The target is an outer membrane efflux protein from Thalassobium sp. R2A62, possibly just one domain of it. The binding site is a helical surface where nonpolar and aromatic side chains lie among charged ones.

Target sequence: MKVEAESSRAVASAIAARAGYLPGVSLTGAVGSGGSRANIGVSADNGYGWGKGASLKAIEAEEAAAAARVGQSREDANRVLRSLEAQLASLNTQQGERESIAAQAKANFELFDEQYRAGQRTVMDVISVYETHLDTQADAAVVKYQKARVRLAIANERGTLVEGERI

Starting design, a 78-residue minibinder with two helices facing the site: DDLEDEILAILRDFERLQDREADRAERRMDDIGDFVDEEEDPEERRRRKKENKKGKKRLKKINKKHRKRINKLREEAE

Predicted complex (target, then binder):
Amino acid sequence: MKVEAESSRAVASAIAARAGYLPGVSLTGAVGSGGSRANIGVSADNGYGWGKGASLKAIEAEEAAAAARVGQSREDANRVLRSLEAQLASLNTQQGERESIAAQAKANFELFDEQYRAGQRTVMDVISVYETHLDTQADAAVVKYQKARVRLAIANERGTLVEGERI
Amino acid sequence: DDLEDEILAILRDFERLQDREADRAERRMDDIGDFVDEEEDPEERRRRKKENKKGKKRLKKINKKHRKRINKLREEAE
């Protein structure tokens, strides 16, 4: 019972947290921040079900509204999933570009030592190329990291969709 | 689970690579220092030592920048 209530809140909180996570590529847990407000209260105190014709139409209206909410929630989740997949495709392209740039910067750094000994480069030239080498290597690593985080977000989003469908 | 382990492995590999490059750069600056000591002209030797000192200072800044970057990513991964 406690677990079921927590699961419903966690799902709503996770959806909101997922939507907020990706703009910064920051995946911090939202559990600590988050009083969820996904309280859809249909107050049916007692006497509402007395008229059979009105009761059936009210039930049909509630089912249509619930189906519309589920349909909209699924479309929103699919929109998020498509956005994540687009980000992943972009990061795949970036990874190739960053790795190529990093390989060129590494080769250039290795060449500058020889040129310094031949008197063609200064110490500051060597340090500048070292900085470029490290920066490009770090950028490639960050893209790998971001890819893995987006893949995690996709996996979590797909898990949330499956849970929602089974309800 | 597998993806979380992959993220931590990527960060570990990144840290390892940056540490290795920092060590290589320090050794290279030592080699440059030895090469500068071989310079026969005293004025040129002094000028190159001054440049080498500036280069070491900048190298430390670069390495510190990247250590901060790695630490930030590790905090995000937790």
């Amino acid at each position: 019972m406690k677990v079921e209530a927590e699961s419903s809140r966690a799902v709503a909180s996770a959806i909101a947290a997922r939507a907020g996570y990706l703009p910064g590529v920051s995946l911090t847990g939202a559990v600590g921040s988050g009083g969820s407000r996904a309280n859809i209260g249909v107050s049916a105190d007692n006497g509402y079900g007395w008229g059979k014709g009105a009761s059936l139409k009210a039930i049909e209206a509630e089912e249509a509204a619930a189906a519309a909410r589920v349909g909209q929630s699924r479309e929103d989740a699919n929109r998020v999933l498509r956005s994540l997949e687009a980000q992943l495709a972009s990061l795949n392209t970036q990874q190739g570009e960053r790795e190529s740039i990093a390989a060129q910067a590494k080769a250039n750094f290795e060449l500058f030592d020889e040129q310094y000994r031949a008197g063609q480069r200064t110490v500051m030239d060597v340090i500048s190329v070292y900085e470029t080498h490290l920066d490009t290597q770090a950028d490639a690593a960050v893209v790998k990291y971001q890819k893995a985080r987006v893949r995690l977000a996709i996996a979590n989003e797909r898990g949330t969709l499956v849970e929602g469908e089974r309800i | 689970d597998d993806l979380e382990d992959e993220i931590l492995a990527i960060l570990r590999d990144f840290e390892r690579l940056q540490d290795r490059e920092a060590d290589r750069a320090e050794r290279r600056m030592d080699d440059i220092g030895d090469f500068v000591d071989e310079e026969e002209d005293p004025e040129e030797r002094r000028r190159r030592k001054k440049e080498n000192k500036k280069g070491k200072k900048r190298l430390k800044k670069i390495n510190k920048k990247h250590r901060k970057r790695i630490n930030k990513l590790r905090e995000e991964a937790e």

All structures and binding effects described here are computed, with no experimental measurements behind them. Residues numbered above 100 belong to the target, and all others to the binder. Each trial modifies the current lead, which at first is the starting design.

Trial 1. What happens with I7->Y in helix 1 and L73->F in helix 2?

Result: Predicted affinity decreases. I7 nestles among the target's Y145, A148, R149 and L152, whereas Y7 reaches only Y145. F73 adds A141 to its Y145 contact, but the binder's E4 and L11 lose their packing. A compact aliphatic side chain probably fits position 7 better than a ring, though the two effects cannot be separated.

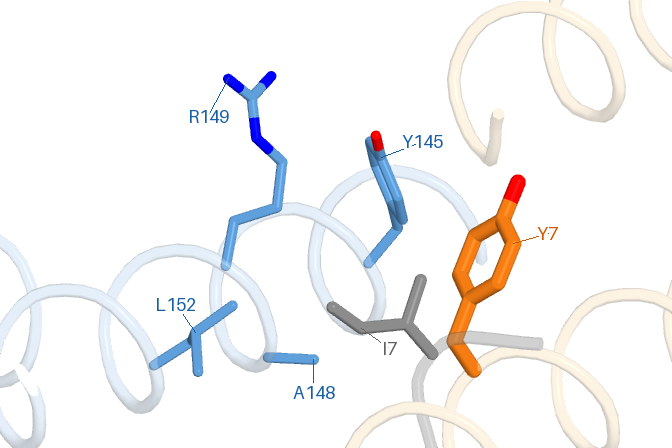
I7->Y beside Y145, A148, R149 and L152, with the old side chain gray, the new one orange and the target's residues blue. Here and below, any dashes link polar atoms that lie close in one sampled model; the description keeps to bonds found in a majority of the models.

Trial 2. How does the design respond to E4->R in helix 1 and E76->R in helix 2?

Result: The pair is expected to reduce affinity, and the binder adopts a different pose. E4 rests against L152, while R4 ends up far away, by D113, Y116 and the like-charged R117. R76 loses the glutamate's faint contact with Y145 and R149. The target's R149 and R151 may make added positive charge unwelcome at the original location.

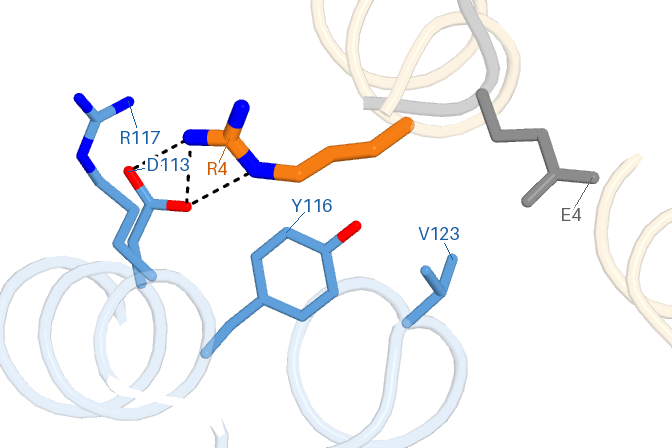
E4->R near D113, Y116, R117 and V123, with the old binder laid onto the new pose.

Trial 3. What follows from A22->N in helix 1 and R48->A in helix 2?

Result: Predicted affinity is essentially unchanged, so the lead stays. N22 hydrogen-bonds to Y130, which alanine only grazes, while A48 gives up a marginal contact with Y116. New hydrogen bonds need not bring a net gain, perhaps because they replace bonds to water.

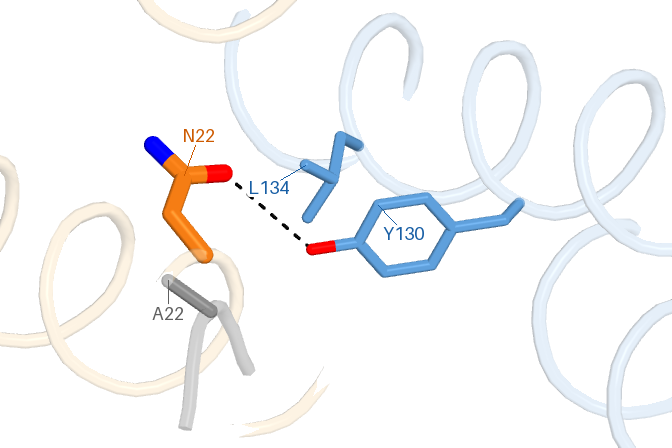
A22->N with the target's Y130 and L134.

Trial 4. What is the effect of E21->N in helix 1 with H66->Q in helix 2?

Result: Predicted affinity increases, and this design becomes the current lead. N21 keeps the contact with L134 and adds a hydrogen bond to Q137. Q66 retains histidine's L134 packing and D135 hydrogen bond, and the binder's Q18 now bonds to the backbone of L134. Neutral amides plausibly suit this patch because they can cover a leucine while bonding to its polar neighbors.

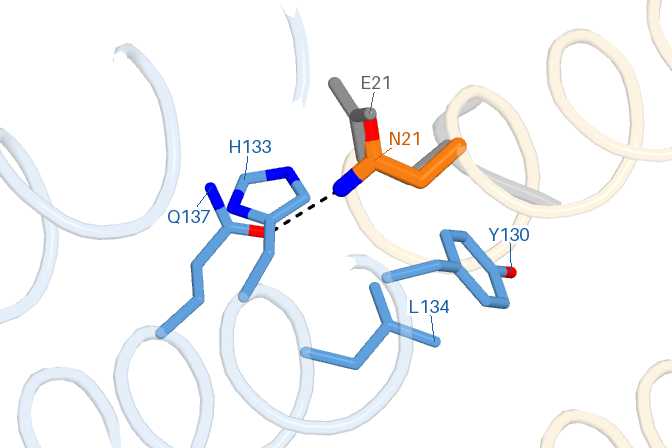
E21->N among Y130, H133, L134 and Q137.

Trial 5. How do L11->I, Q18->V and V36->Y in helix 1 fare alongside R69->S in helix 2?

Result: Predicted affinity drops sharply. S69 loses arginine's salt bridge to D139 and its packing on A138, and V18 cannot make the side-chain hydrogen bond to L134. I11 still meets Y145, and Y36, like valine, only brushes the target. The lost polar links are the likeliest causes.

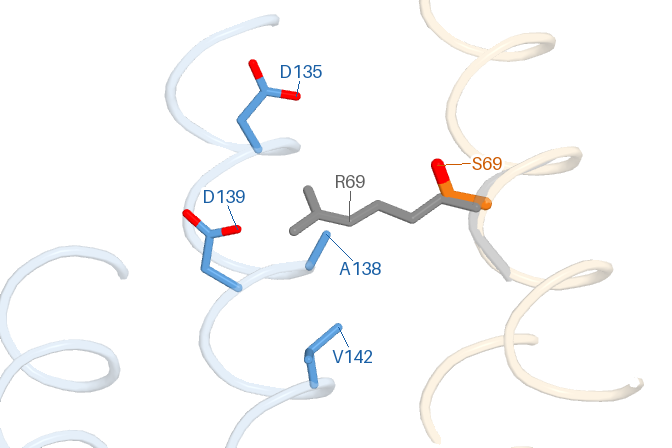
R69->S near D135, A138, D139 and V142.

Trial 6. What do E51->M and L59->M, both in helix 2, do?

Result: Affinity is expected to stay about the same, and neither is kept. M51 extends the contact at V123 to M124, while M59 lies against Y130 as leucine does. Slightly broader nonpolar coverage brings no evident benefit here.

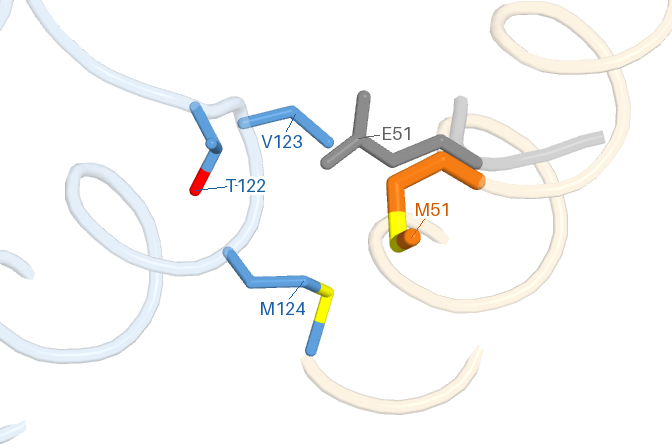
E51->M beside T122, V123 and M124.

Trial 7. What if L59->M is paired instead with L11->T in helix 1?

Result: Predicted affinity holds steady, leaving the lead in place. The smaller T11 nearly loses Y145, while M59 reaches I127 as well as Y130. Both positions seem tolerant, although contacts gained elsewhere, including the binder's A77 bonding to Y145, could mask a loss.

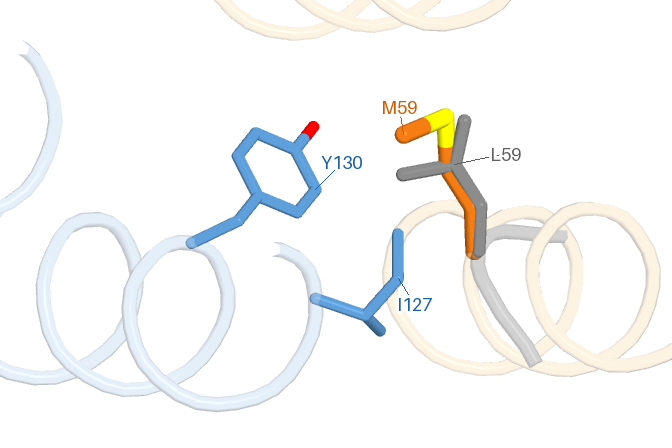
L59->M with the target's I127 and Y130.

Trial 8. What comes of L3->A, R28->N and D31->E in helix 1, plus N63->T in helix 2?

Result: The set is expected to reduce affinity greatly. N28 loses arginine's salt bridge to D113, T63 loses the hydrogen bond to Y130, and A3 keeps L152 but no longer reaches R151. E31 preserves the salt bridge to R117. Shorter side chains thus appear to loosen several parts of the interface at once.

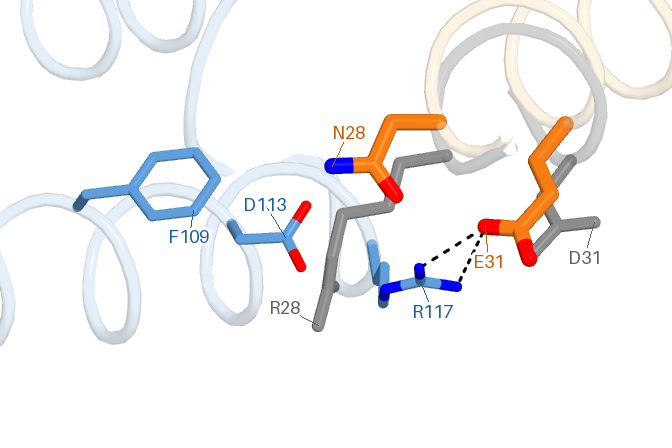
R28->N and D31->E near F109, D113 and R117.

Trial 9. How does the lead respond to L17->M and D31->E in helix 1, with E51->D and E76->D in helix 2?

Result: These substitutions are expected to enhance affinity, and all four are carried forward. E76 packs against Y145 and has a backbone hydrogen bond with R149. D76 keeps that bond and adds a hydrogen bond to Y145 and a salt bridge to R149. M17 touches Q137 as leucine does, while E31 and D51 weaken their contacts with R117 and V123, respectively. A better-placed carboxylate at 76 is the most plausible explanation, but it is not tested alone.

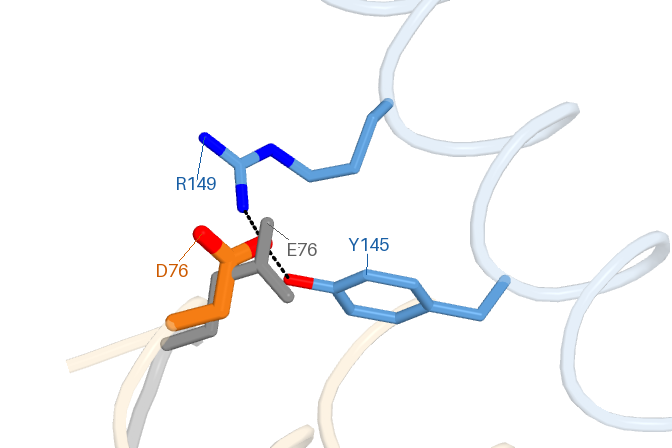
E76->D beside Y145 and R149.

Trial 10. What happens with A25->L, R28->H and F35->A in helix 1, and L73->Y in helix 2?

Result: A large decrease in affinity is predicted. H28 scarcely reaches D113, so the salt bridge disappears, as it does with asparagine. L25 still meets Y130, Y73 still meets V142 and Y145, and A35 drops a faint Y116 contact. The binder's A77 also lets go of Y145. Position 28 probably needs arginine's length and charge, though the bulkier residues may contribute to the loss.

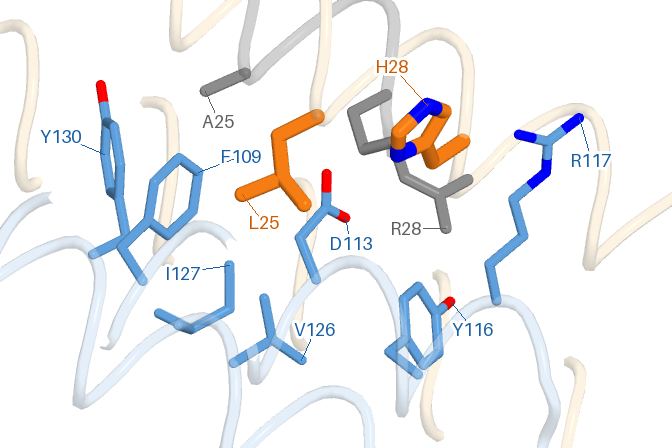
R28->H and A25->L with nearby target residues including D113, R117 and Y130.

Trial 11. What is the effect of N21->F and A25->V, both in helix 1?

Result: Predicted affinity falls steeply. F21 spreads across H133, L134 and Q137 but gives up the hydrogen bond to Q137, while V25 stays against Y130. Farther away, the binder's D76 loses its hydrogen bond to Y145 and its salt bridge to R149. Added bulk in mid-interface may disturb how the helices sit.

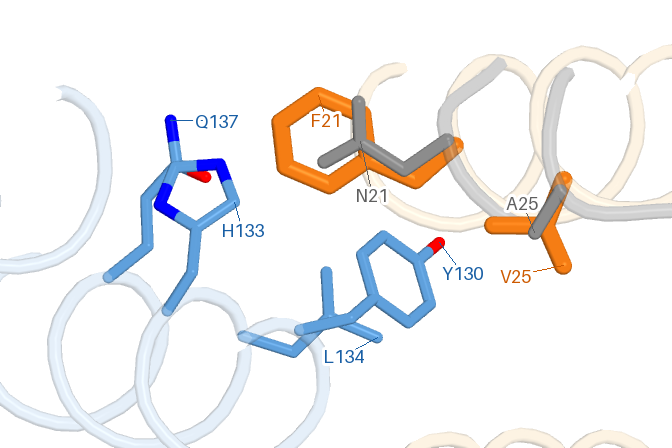
N21->F and A25->V beside Y130, H133, L134 and Q137.

Trial 12. What do A9->S and L11->I in helix 1 do?

Result: No appreciable change in affinity is expected, and the lead stands. Position 9 makes no lasting target contact either way, and I11 packs against Y145 like leucine. This suggests that L11->I is not behind the decline in trial 5.

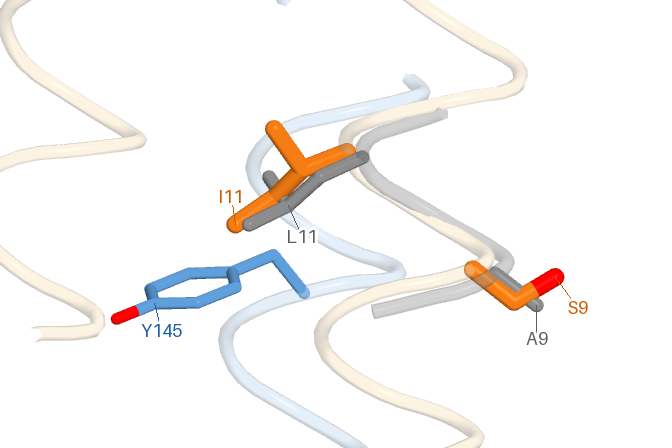
L11->I and A9->S, with the target's Y145.

Trial 13. How do F14->P in helix 1 and R69->N in helix 2 fare?

Result: Predicted affinity decreases greatly, and the binder cannot be placed reliably, so its new contacts are unknown. In the lead, F14 covers A138 and A141, and R69 pairs with D139. Proline tends to break helices and asparagine lacks arginine's charge and reach, so either could be responsible.

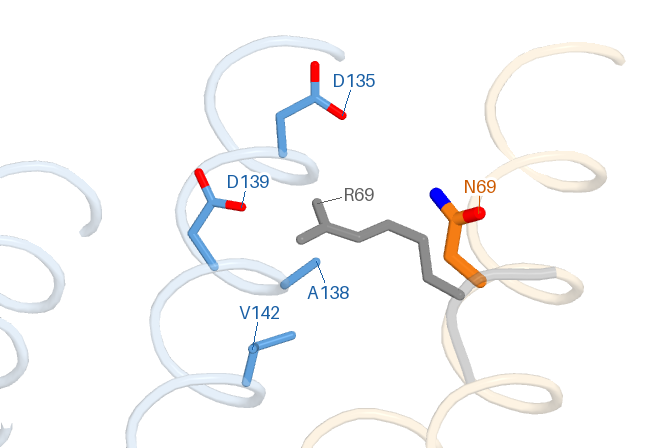
R69->N near D135, A138, D139 and V142.

Trial 14. What follows from G55->A and N63->H, both in helix 2?

Result: Predicted affinity rises, making this the current lead. Glycine hardly touches M124 and I127, whereas A55 packs against V123 and I127. H63 keeps the hydrogen bond to Y130 and also packs against it, although the binder's A25 loses that contact. Both may help: alanine favors a helix more than glycine does, and histidine offers a ring that can still hydrogen-bond.

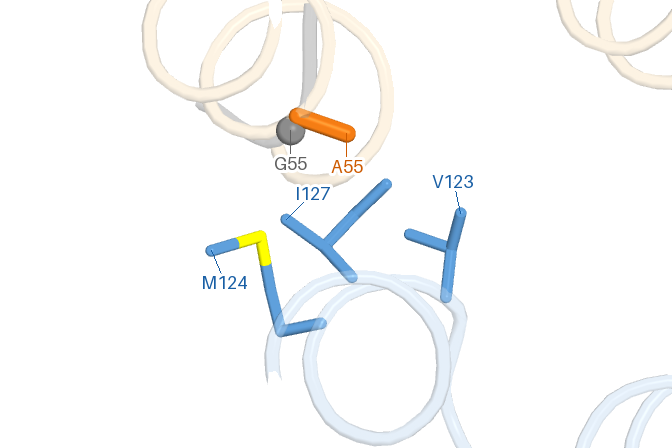
G55->A beside V123, M124 and I127.

Trial 15. What comes of R12->Q and D37->A in helix 1?

Result: Predicted affinity stays about level, and neither is adopted. These positions have no persistent target contact before or after, which probably explains why removing their charges matters little.

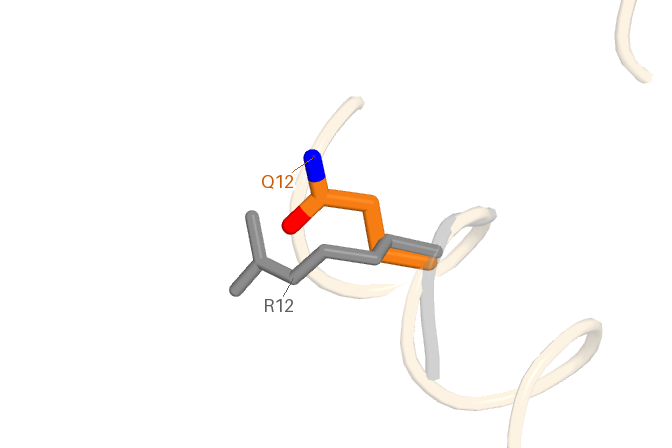
R12->Q, with no target residue close enough to be drawn.

The best design overall comes from trial 14 and carries L17->M, E21->N, D31->E, E51->D, G55->A, N63->H, H66->Q and E76->D. Its predicted affinity is far above that of the start, and its interface is modelled with confidence.

Final sequence: DDLEDEILAILRDFERMQDRNADRAERRMDEIGDFVDEEEDPEERRRRKKDNKKAKKRLKKIHKKQRKRINKLREDAE

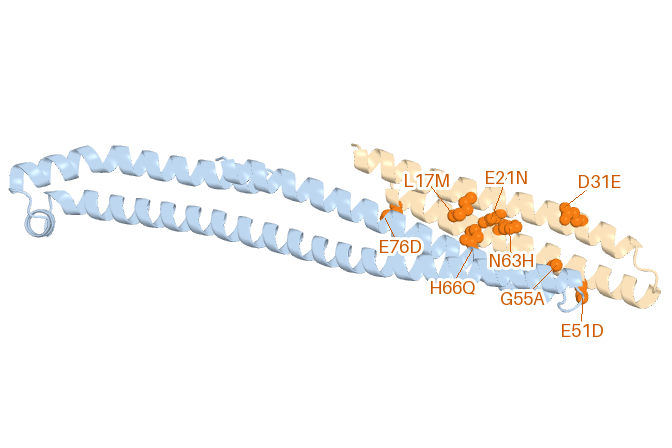
The whole final complex, with the target pale blue, the binder pale orange and side chains that differ from the start as orange spheres.

For this target, the predictions favor nonpolar packing along both binder helices, though no substitution is tested singly. Aliphatic L3, I7, I10 and L73 cover the stretch from the target's V142 to L152, and aromatic F14 lies over A138 and A141. A small A55 fits against V123 and I127, with L59 and I62 beside Y130.

The favored polar contacts are arginines at binder positions 28 and 69 for D113 and D139, and aspartate at 76 for Y145 and R149. Amides at 21 and 66 suit Q137 and D135, and histidine at 63 suits Y130. Positions 9, 11, 12, 37 and 59 appear to tolerate the replacements tried.

The predictions argue against shortening those two arginines, placing proline at 14, or putting positive charge at 4 and 76. They also discourage aromatic rings at 7, 21 and 73 and extra bulk at 25, even where the larger side chain touches more of the target.